# Mutations in a minibinder against a Rieske domain-containing protein

The binder covers a surface of loops and short stretches of strand, where leucines and prolines lie beside a few acidic side chains. This surface belongs to a Rieske domain-containing protein from Porphyromonas sp. COT-239 OH1446, and the sequence shown may be one domain of it. All structures and binding outcomes here are computed predictions, and none comes from an assay.

Target sequence: MPVHYELHLADPRFRPLSTPGGVVLITQAETSIDALGLGGLIVVRSPLEADRFFAYDLACPLERSREHRLHLDELEAVCETCHSHFDLLSGHGAPLSGPAESPLGRYRALYDRDRGVVSIRP

Starting binder: NEEEEEKRELLEEIEEIARKAGASEEDIRKYLKELEEELRKIKSPPKFRHAALKDVVKFLRKQQ

Here is the predicted structure of the unmutated complex.
């Protein structure tokens, strides 16, 4: 999927990413070159590695529709349509329960410490 | 076996993270003991890893 986004960590919207396992959702493009995959982006700060982030597609991998965006529940992504649950913390997006057998769509999260930016790319 | 080695490596990494976060050796020992008991029944590697990481996130947030 096409993905291009620059996440500025100083933005108050992204304050959850200042803590281990913090999670934010991105559903609105801000610039003409932004692309947010199929359903939007999930971005997570690694609980194990300082300065490491993970990025996933917000669309359920089974339903594969913008109308079936996942939502957050206790550090998991959950599909309200098929009731699948997915891990956000390990960087793999693995299915934990429910009918989905494929992991979340994954994207590269590239941290530039000097600029305070996480770049999300395919 | 490889699965058991991966679990051991994860728990060692969690121990080091707790230590770097400033937890006392006694608190780390109690925490890891409780964590290992909770994880004992989990057979699936992704569920094991998820449960362990979720628990360490909660632990780290309490240390702040």

The 64-residue binder meets the target through its third helix and part of its first. Each round mutates the working design, the best so far, and is judged against it.

## Round 1: P46A

Binder Pro46, in helix 3, grazes target Ala94 and Leu96. Replacing it with alanine leaves predicted binding about the same. Alanine makes the same marginal contacts, suggesting that the ring contributes little, and the starting design stays.

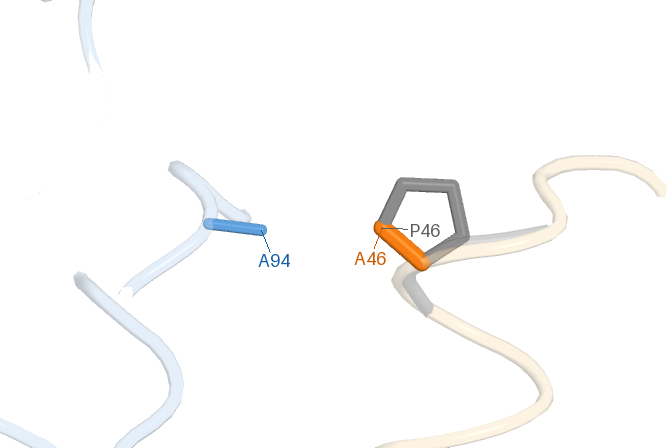
P46A beside target Ala94, with the old side chain gray, the new one orange and the target blue. Each close-up shows one of several predicted models, with close polar atoms joined by dashes; a bond that most other predictions lack is treated as absent in the text.

## Round 2: I17V

Binder Ile17, in helix 1, rests against target Leu48. Shortening it to valine brings a predicted gain, and I17V enters the working design. Valine still reaches Leu48, while binder Val57 picks up target Leu89. The smaller side chain may let helix 3 settle more closely.

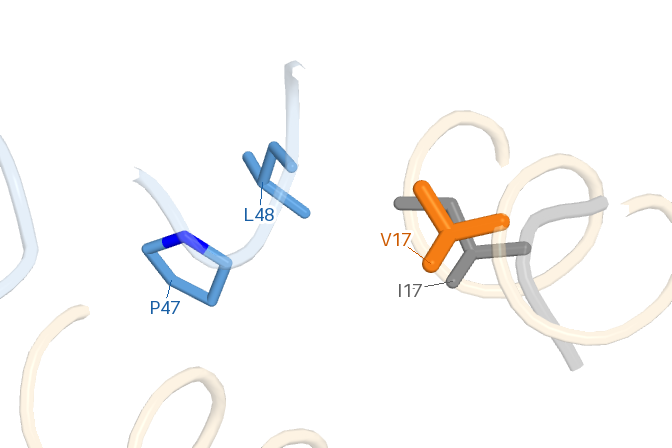
I17V with target Pro47 and Leu48.

## Round 3: L53F

Binder Leu53, in helix 3, sits among target Pro47, Leu48, Leu89 and Ser90. Phenylalanine here causes a large predicted loss. The ring keeps those neighbours, but binder Lys47, Arg49 and Val57 lose target Leu96, Ser90 and Leu89, respectively. Its bulk probably displaces the helix.

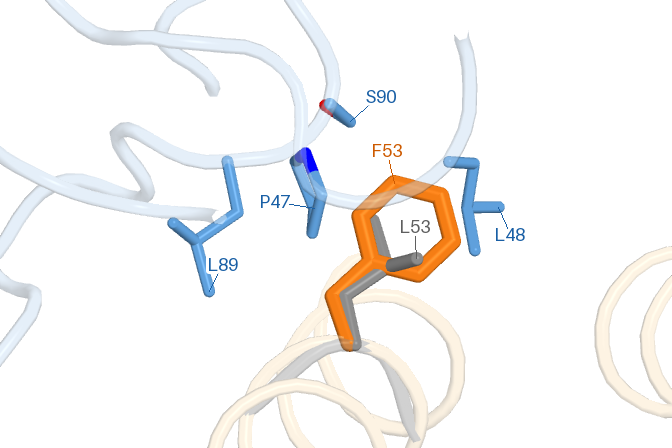
L53F among target Pro47, Leu48, Leu89 and Ser90.

## Round 4: L10I, H50F, L53F and Q64M

L53F recurs with three other mutations. Binder His50 hydrogen-bonds to target Glu76 and Asp87, while binder Leu10 skims target Leu48 and binder Gln64 skims target Thr19 and Pro20.

The result is a predicted loss. Phe50 packs broadly but cannot form the hydrogen bonds, Phe53 misses target Pro47, Ile10 leaves the interface and Met64 lies against target Pro20. Binder Lys54 also loses its salt bridge to target Glu76. Covering acids without a polar partner may be costly, although the set fares less badly than L53F alone and the effect of H50F is not isolated.

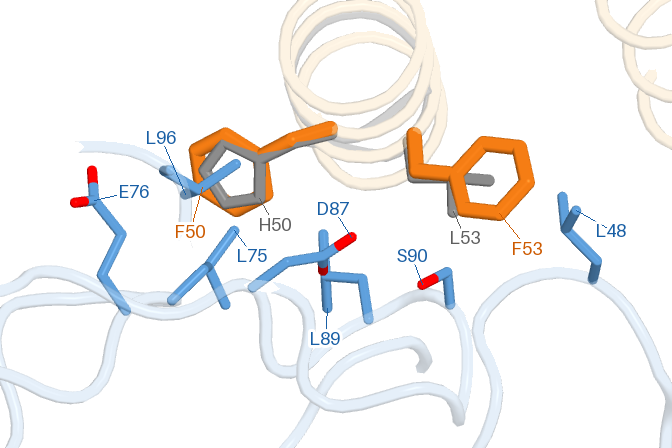
H50F and L53F with target Leu48, Glu76, Asp87, Leu89 and neighbours.

## Round 5: E5R

Binder Glu5, in helix 1, has no stable contact with the target. Reversing its charge yields neither a predicted gain nor a loss. Arginine also stays clear of the interface, which probably explains the indifference.

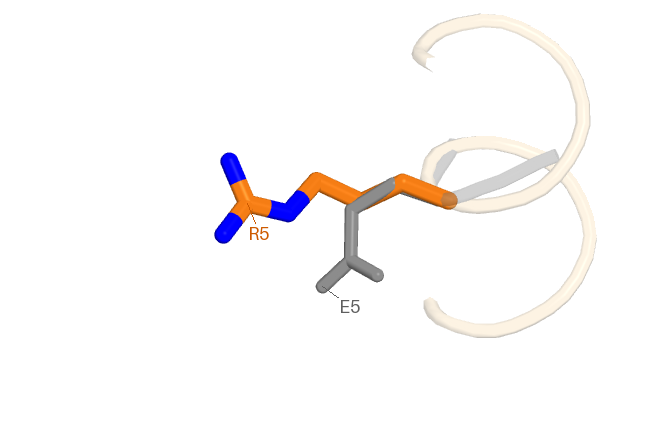
E5R, with no target residue near enough to draw.

## Round 6: Q64I

The binder's terminal Gln64 only brushes target Thr19 and Pro20. A large predicted loss follows its mutation to isoleucine, and the variant cannot be placed reliably on the target. The faint original contacts do not explain this.

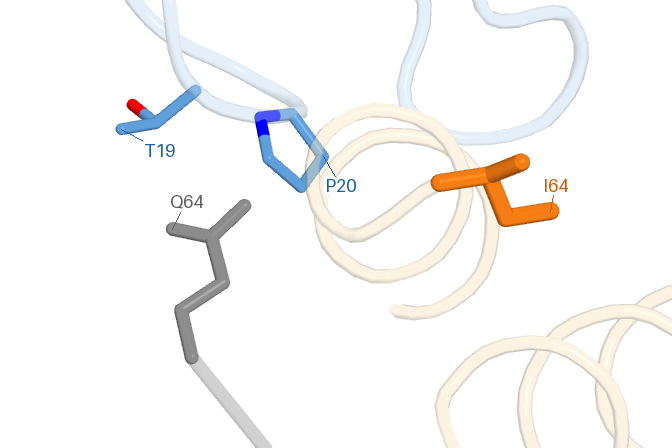
Q64I laid onto the earlier design's pose, near target Thr19 and Pro20.

## Round 7: E36R, R40K, R49I and V56L

Binder Glu36 and Arg40 lie in helix 2, off the interface. In helix 3, Arg49 leans on target Ser90 and Val56 just reaches target Pro47.

Together the mutations give a predicted gain, and all four are carried forward. Leu56 now packs against Pro47, Ile49 only grazes Ser90, and the helix 2 positions remain out of contact. The salt bridge from binder Lys54 to target Glu76 disappears. Leucine's longer reach toward the proline ring is a plausible cause of the gain, but it is not tested alone.

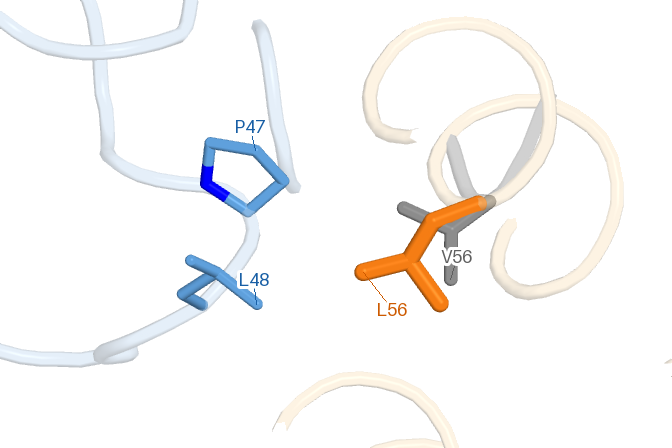
V56L beside target Pro47 and Leu48.

## Round 8: E13D, V17A, L56F and V57I

Binder Glu13 and Val17 touch target Leu48, and binder Leu56 touches target Pro47. Binder Val57 lies among target Pro20, Pro47, Leu75 and Leu89.

Predicted binding holds level, and the set is not kept. Asp13 draws back from target Leu48, Ala17 stays on it and Phe56 moves onto it. Ile57 meets target Gly21, Pro47 and Leu89. Larger side chains on helix 3 may compensate for smaller ones on helix 1.

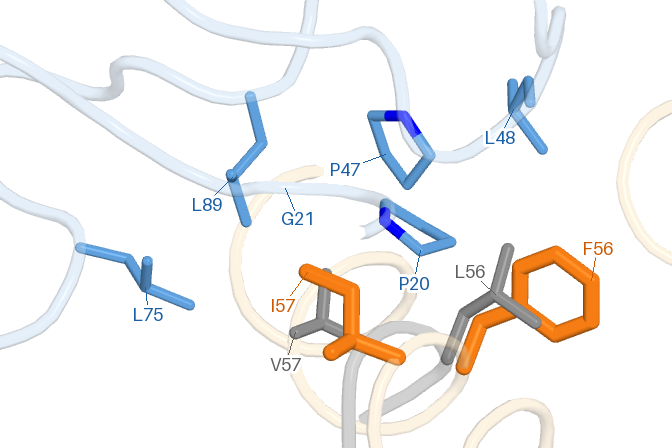
V57I and L56F with target Gly21, Pro47, Leu48, Leu89 and neighbours.

## Round 9: I49Y, K54Y, L60V and R61Q

Binder Ile49 brushes target Ser90, and binder Lys54 lies along target Glu74 and Leu75. Binder Leu60 packs against target Pro20, whose backbone accepts a hydrogen bond from binder Arg61.

No clear predicted change results, so the working design stands. Tyr54 hydrogen-bonds to target Glu74, which also forms a salt bridge with binder Lys58. However, Tyr49 and Gln61 make no lasting contact, Val60 scarcely reaches Pro20, and binder Leu56 and Val57 lose target Pro47. The new polar contacts may offset those given up.

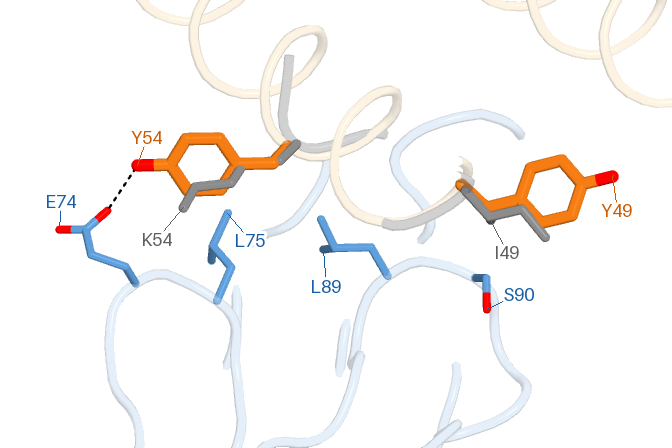
K54Y and I49Y with target Glu74, Leu75, Leu89 and Ser90.

## Round 10: K7R

Binder Lys7, in helix 1, lies outside the interface. With arginine in its place, the prediction is essentially unchanged. The mutation preserves the charge and adds no contact, so the target probably encounters much the same surface.

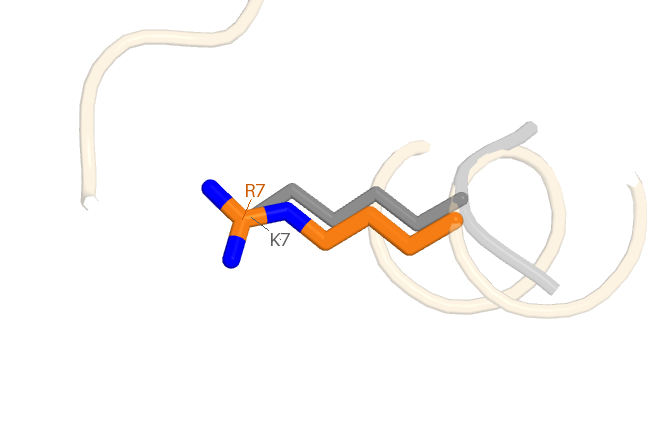
K7R, with no target residue within drawing distance.

## Round 11: V17I, L53M, K54Q and L60H

Binder Val17 touches target Leu48, and binder Leu53 occupies the site between target Pro47, Leu48, Leu89 and Ser90. Binder Lys54 covers target Glu74 and Leu75, and binder Leu60 covers target Pro20.

This combination suffers a large predicted loss. Ile17 keeps its contact, but Met53 loses Ser90 and Gln54 loses Glu74. His60 stays on Pro20 and hydrogen-bonds to the backbone of target Pro47, while binder Arg61 loses its bond to Pro20. Undoing I17V probably contributes, though the effects cannot be separated.

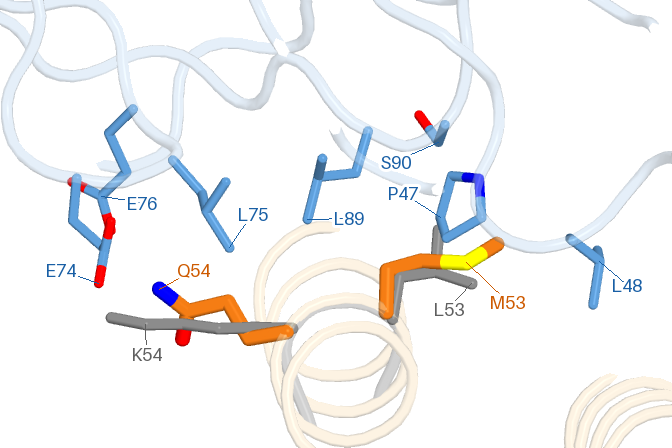
L53M and K54Q with target Pro47, Leu48, Glu74, Leu75, Ser90 and neighbours.

## Round 12: E26K, E37K, K40R and I49E

Binder Glu26, Glu37 and Lys40, in helix 2, make no stable target contact, and Ile49 lightly touches target Ser90. The mutations leave predicted binding where it was and are set aside. Glu49 packs against Ser90, apparently to little effect, and the charge reversals are probably too remote to matter.

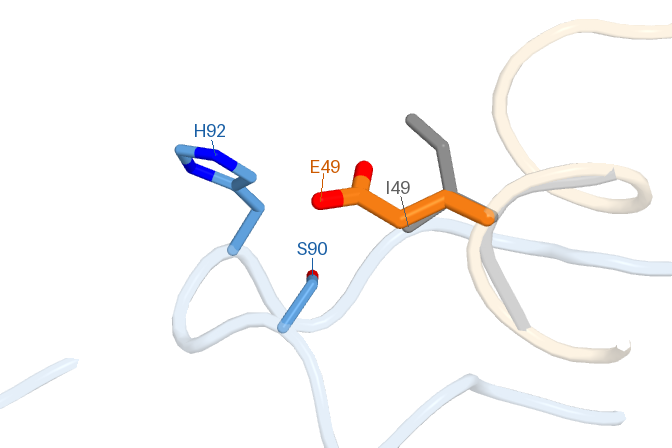
I49E near target Ser90 and His92.

## Round 13: L53K

Lysine replaces binder Leu53 in its site among target Pro47, Leu48, Leu89 and Ser90. The outcome is a predicted loss. Lys53 retains only Leu89, binder Val57 loses that same residue, and binder Arg61 no longer bonds to target Pro20. A charged, flexible side chain seems poorly suited to this largely nonpolar site.

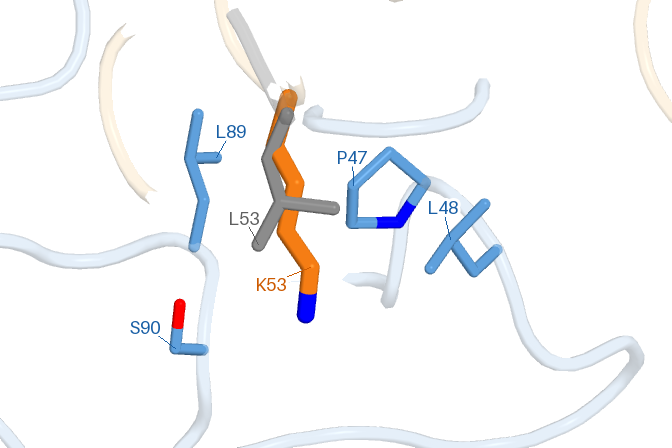
L53K among target Pro47, Leu48, Leu89 and Ser90.

## Round 14: A52F

Binder Ala52 lies in helix 3 without a consistent target contact. Introducing phenylalanine produces a large predicted loss. The ring does not engage the target either, although binder Lys54 regains its salt bridge to target Glu76 and binder Leu56 adds target Leu48. These contacts do not account for the loss; the ring may instead disturb packing within the binder.

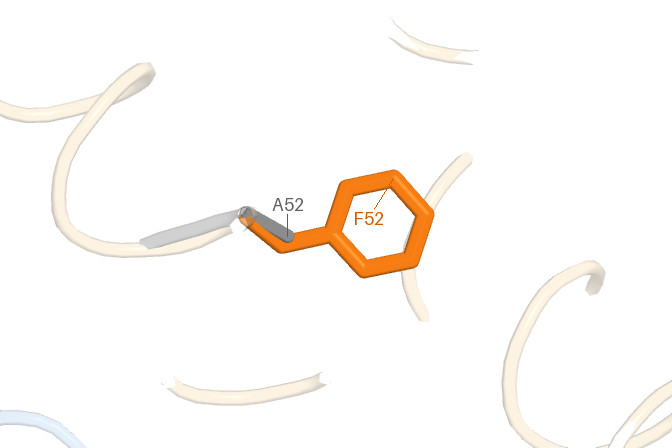
A52F, with no target residue close enough to show.

## Round 15: K54R

Binder Lys54 rests on target Glu74 and Leu75. Arginine is predicted to bind about equally well and is not adopted. It touches only Leu75, which suggests that the contact with Glu74 is dispensable.

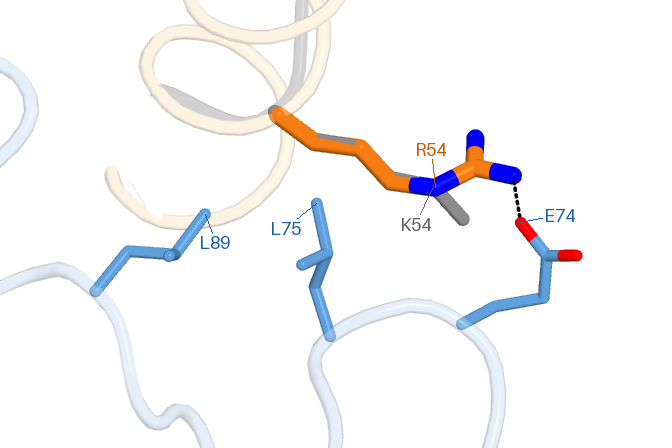
K54R with target Glu74, Leu75 and Leu89.

## Round 16: L10Y, H50Q, L53G and V57Y

Binder Leu10 grazes target Leu48, and binder His50 bonds to target Glu76 and Asp87. Binder Leu53 and Val57 share target Pro47 and Leu89 among their contacts.

The predicted loss is large. Gly53 hardly touches the target, and Gln50 trades the bonds to the acids for backbone bonds to target Leu75, Leu88 and Leu89. Tyr10 packs against target Leu48, Tyr57 meets target Thr19, Gly21 and Leu75, and binder Arg61 loses its hydrogen bond. Glycine empties the leucine site and tends to weaken helices, making it a likely but unproven contributor.

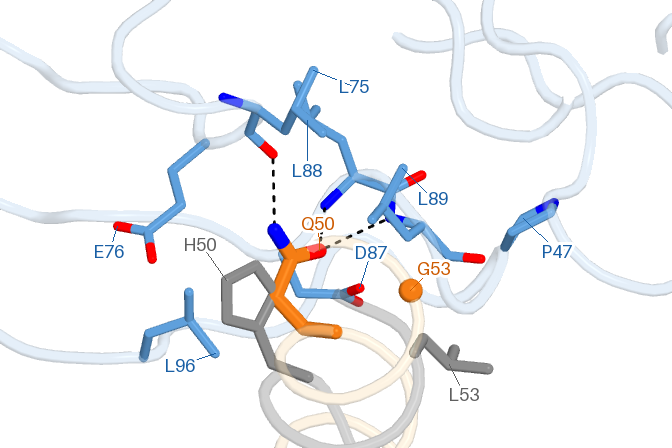
H50Q and L53G with target Pro47, Leu75, Glu76, Asp87, Leu89 and neighbours.

## Round 17: E13V

Binder Glu13, in helix 1, lies against target Leu48. Valine makes no appreciable difference to predicted binding and is not retained. It only brushes Leu48, so close packing here appears to matter little.

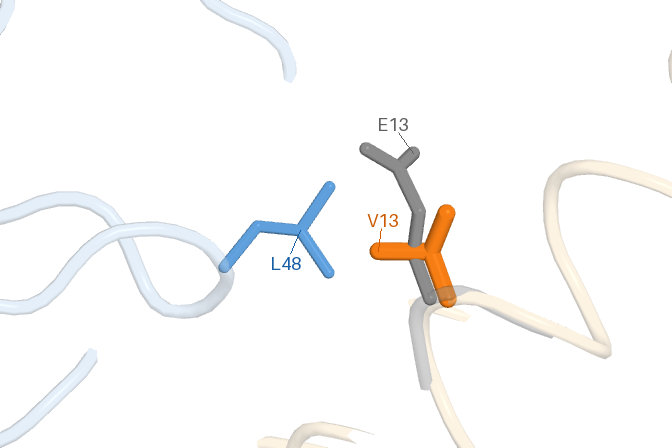
E13V beside target Leu48.

## The design with I17V, E36R, R40K, R49I and V56L

The best design overall is the one formed in round 7, which includes I17V from round 2. It shows a large predicted gain over the start, and its interface is modelled with confidence.

Final binder: NEEEEEKRELLEEIEEVARKAGASEEDIRKYLKELREELKKIKSPPKFIHAALKDLVKFLRKQQ

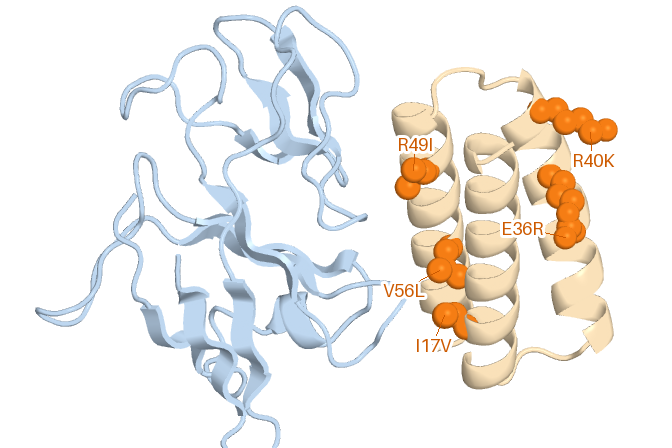
The final complex, with the target pale blue, the binder pale orange and the side chains that differ from the start as orange spheres.

## What the target wants from a binder

The predictions favor a helix that lays medium-sized aliphatic side chains over target Pro20, Pro47, Leu48, Leu75 and Leu89. Binder Leu53 is central, supported by Leu56, Val57 and Leu60, which appear more adaptable. From helix 1, valine at position 17 is preferred to isoleucine against target Leu48.

Polar contacts flank this core. Binder His50 bonds to target Glu76 and Asp87 and seems worth keeping, although it is only ever replaced alongside Leu53. Binder Arg61 bonds to the backbone of target Pro20, a contact that others may be able to replace. Binder positions 13, 49 and 54 accept varied side chains, and the charge changes tried away from the interface bring no evident benefit.

The predictions argue against aromatic bulk or a positive charge at binder position 53, and against phenylalanine at 52 or isoleucine at 64, even though those two positions make little or no contact with the target.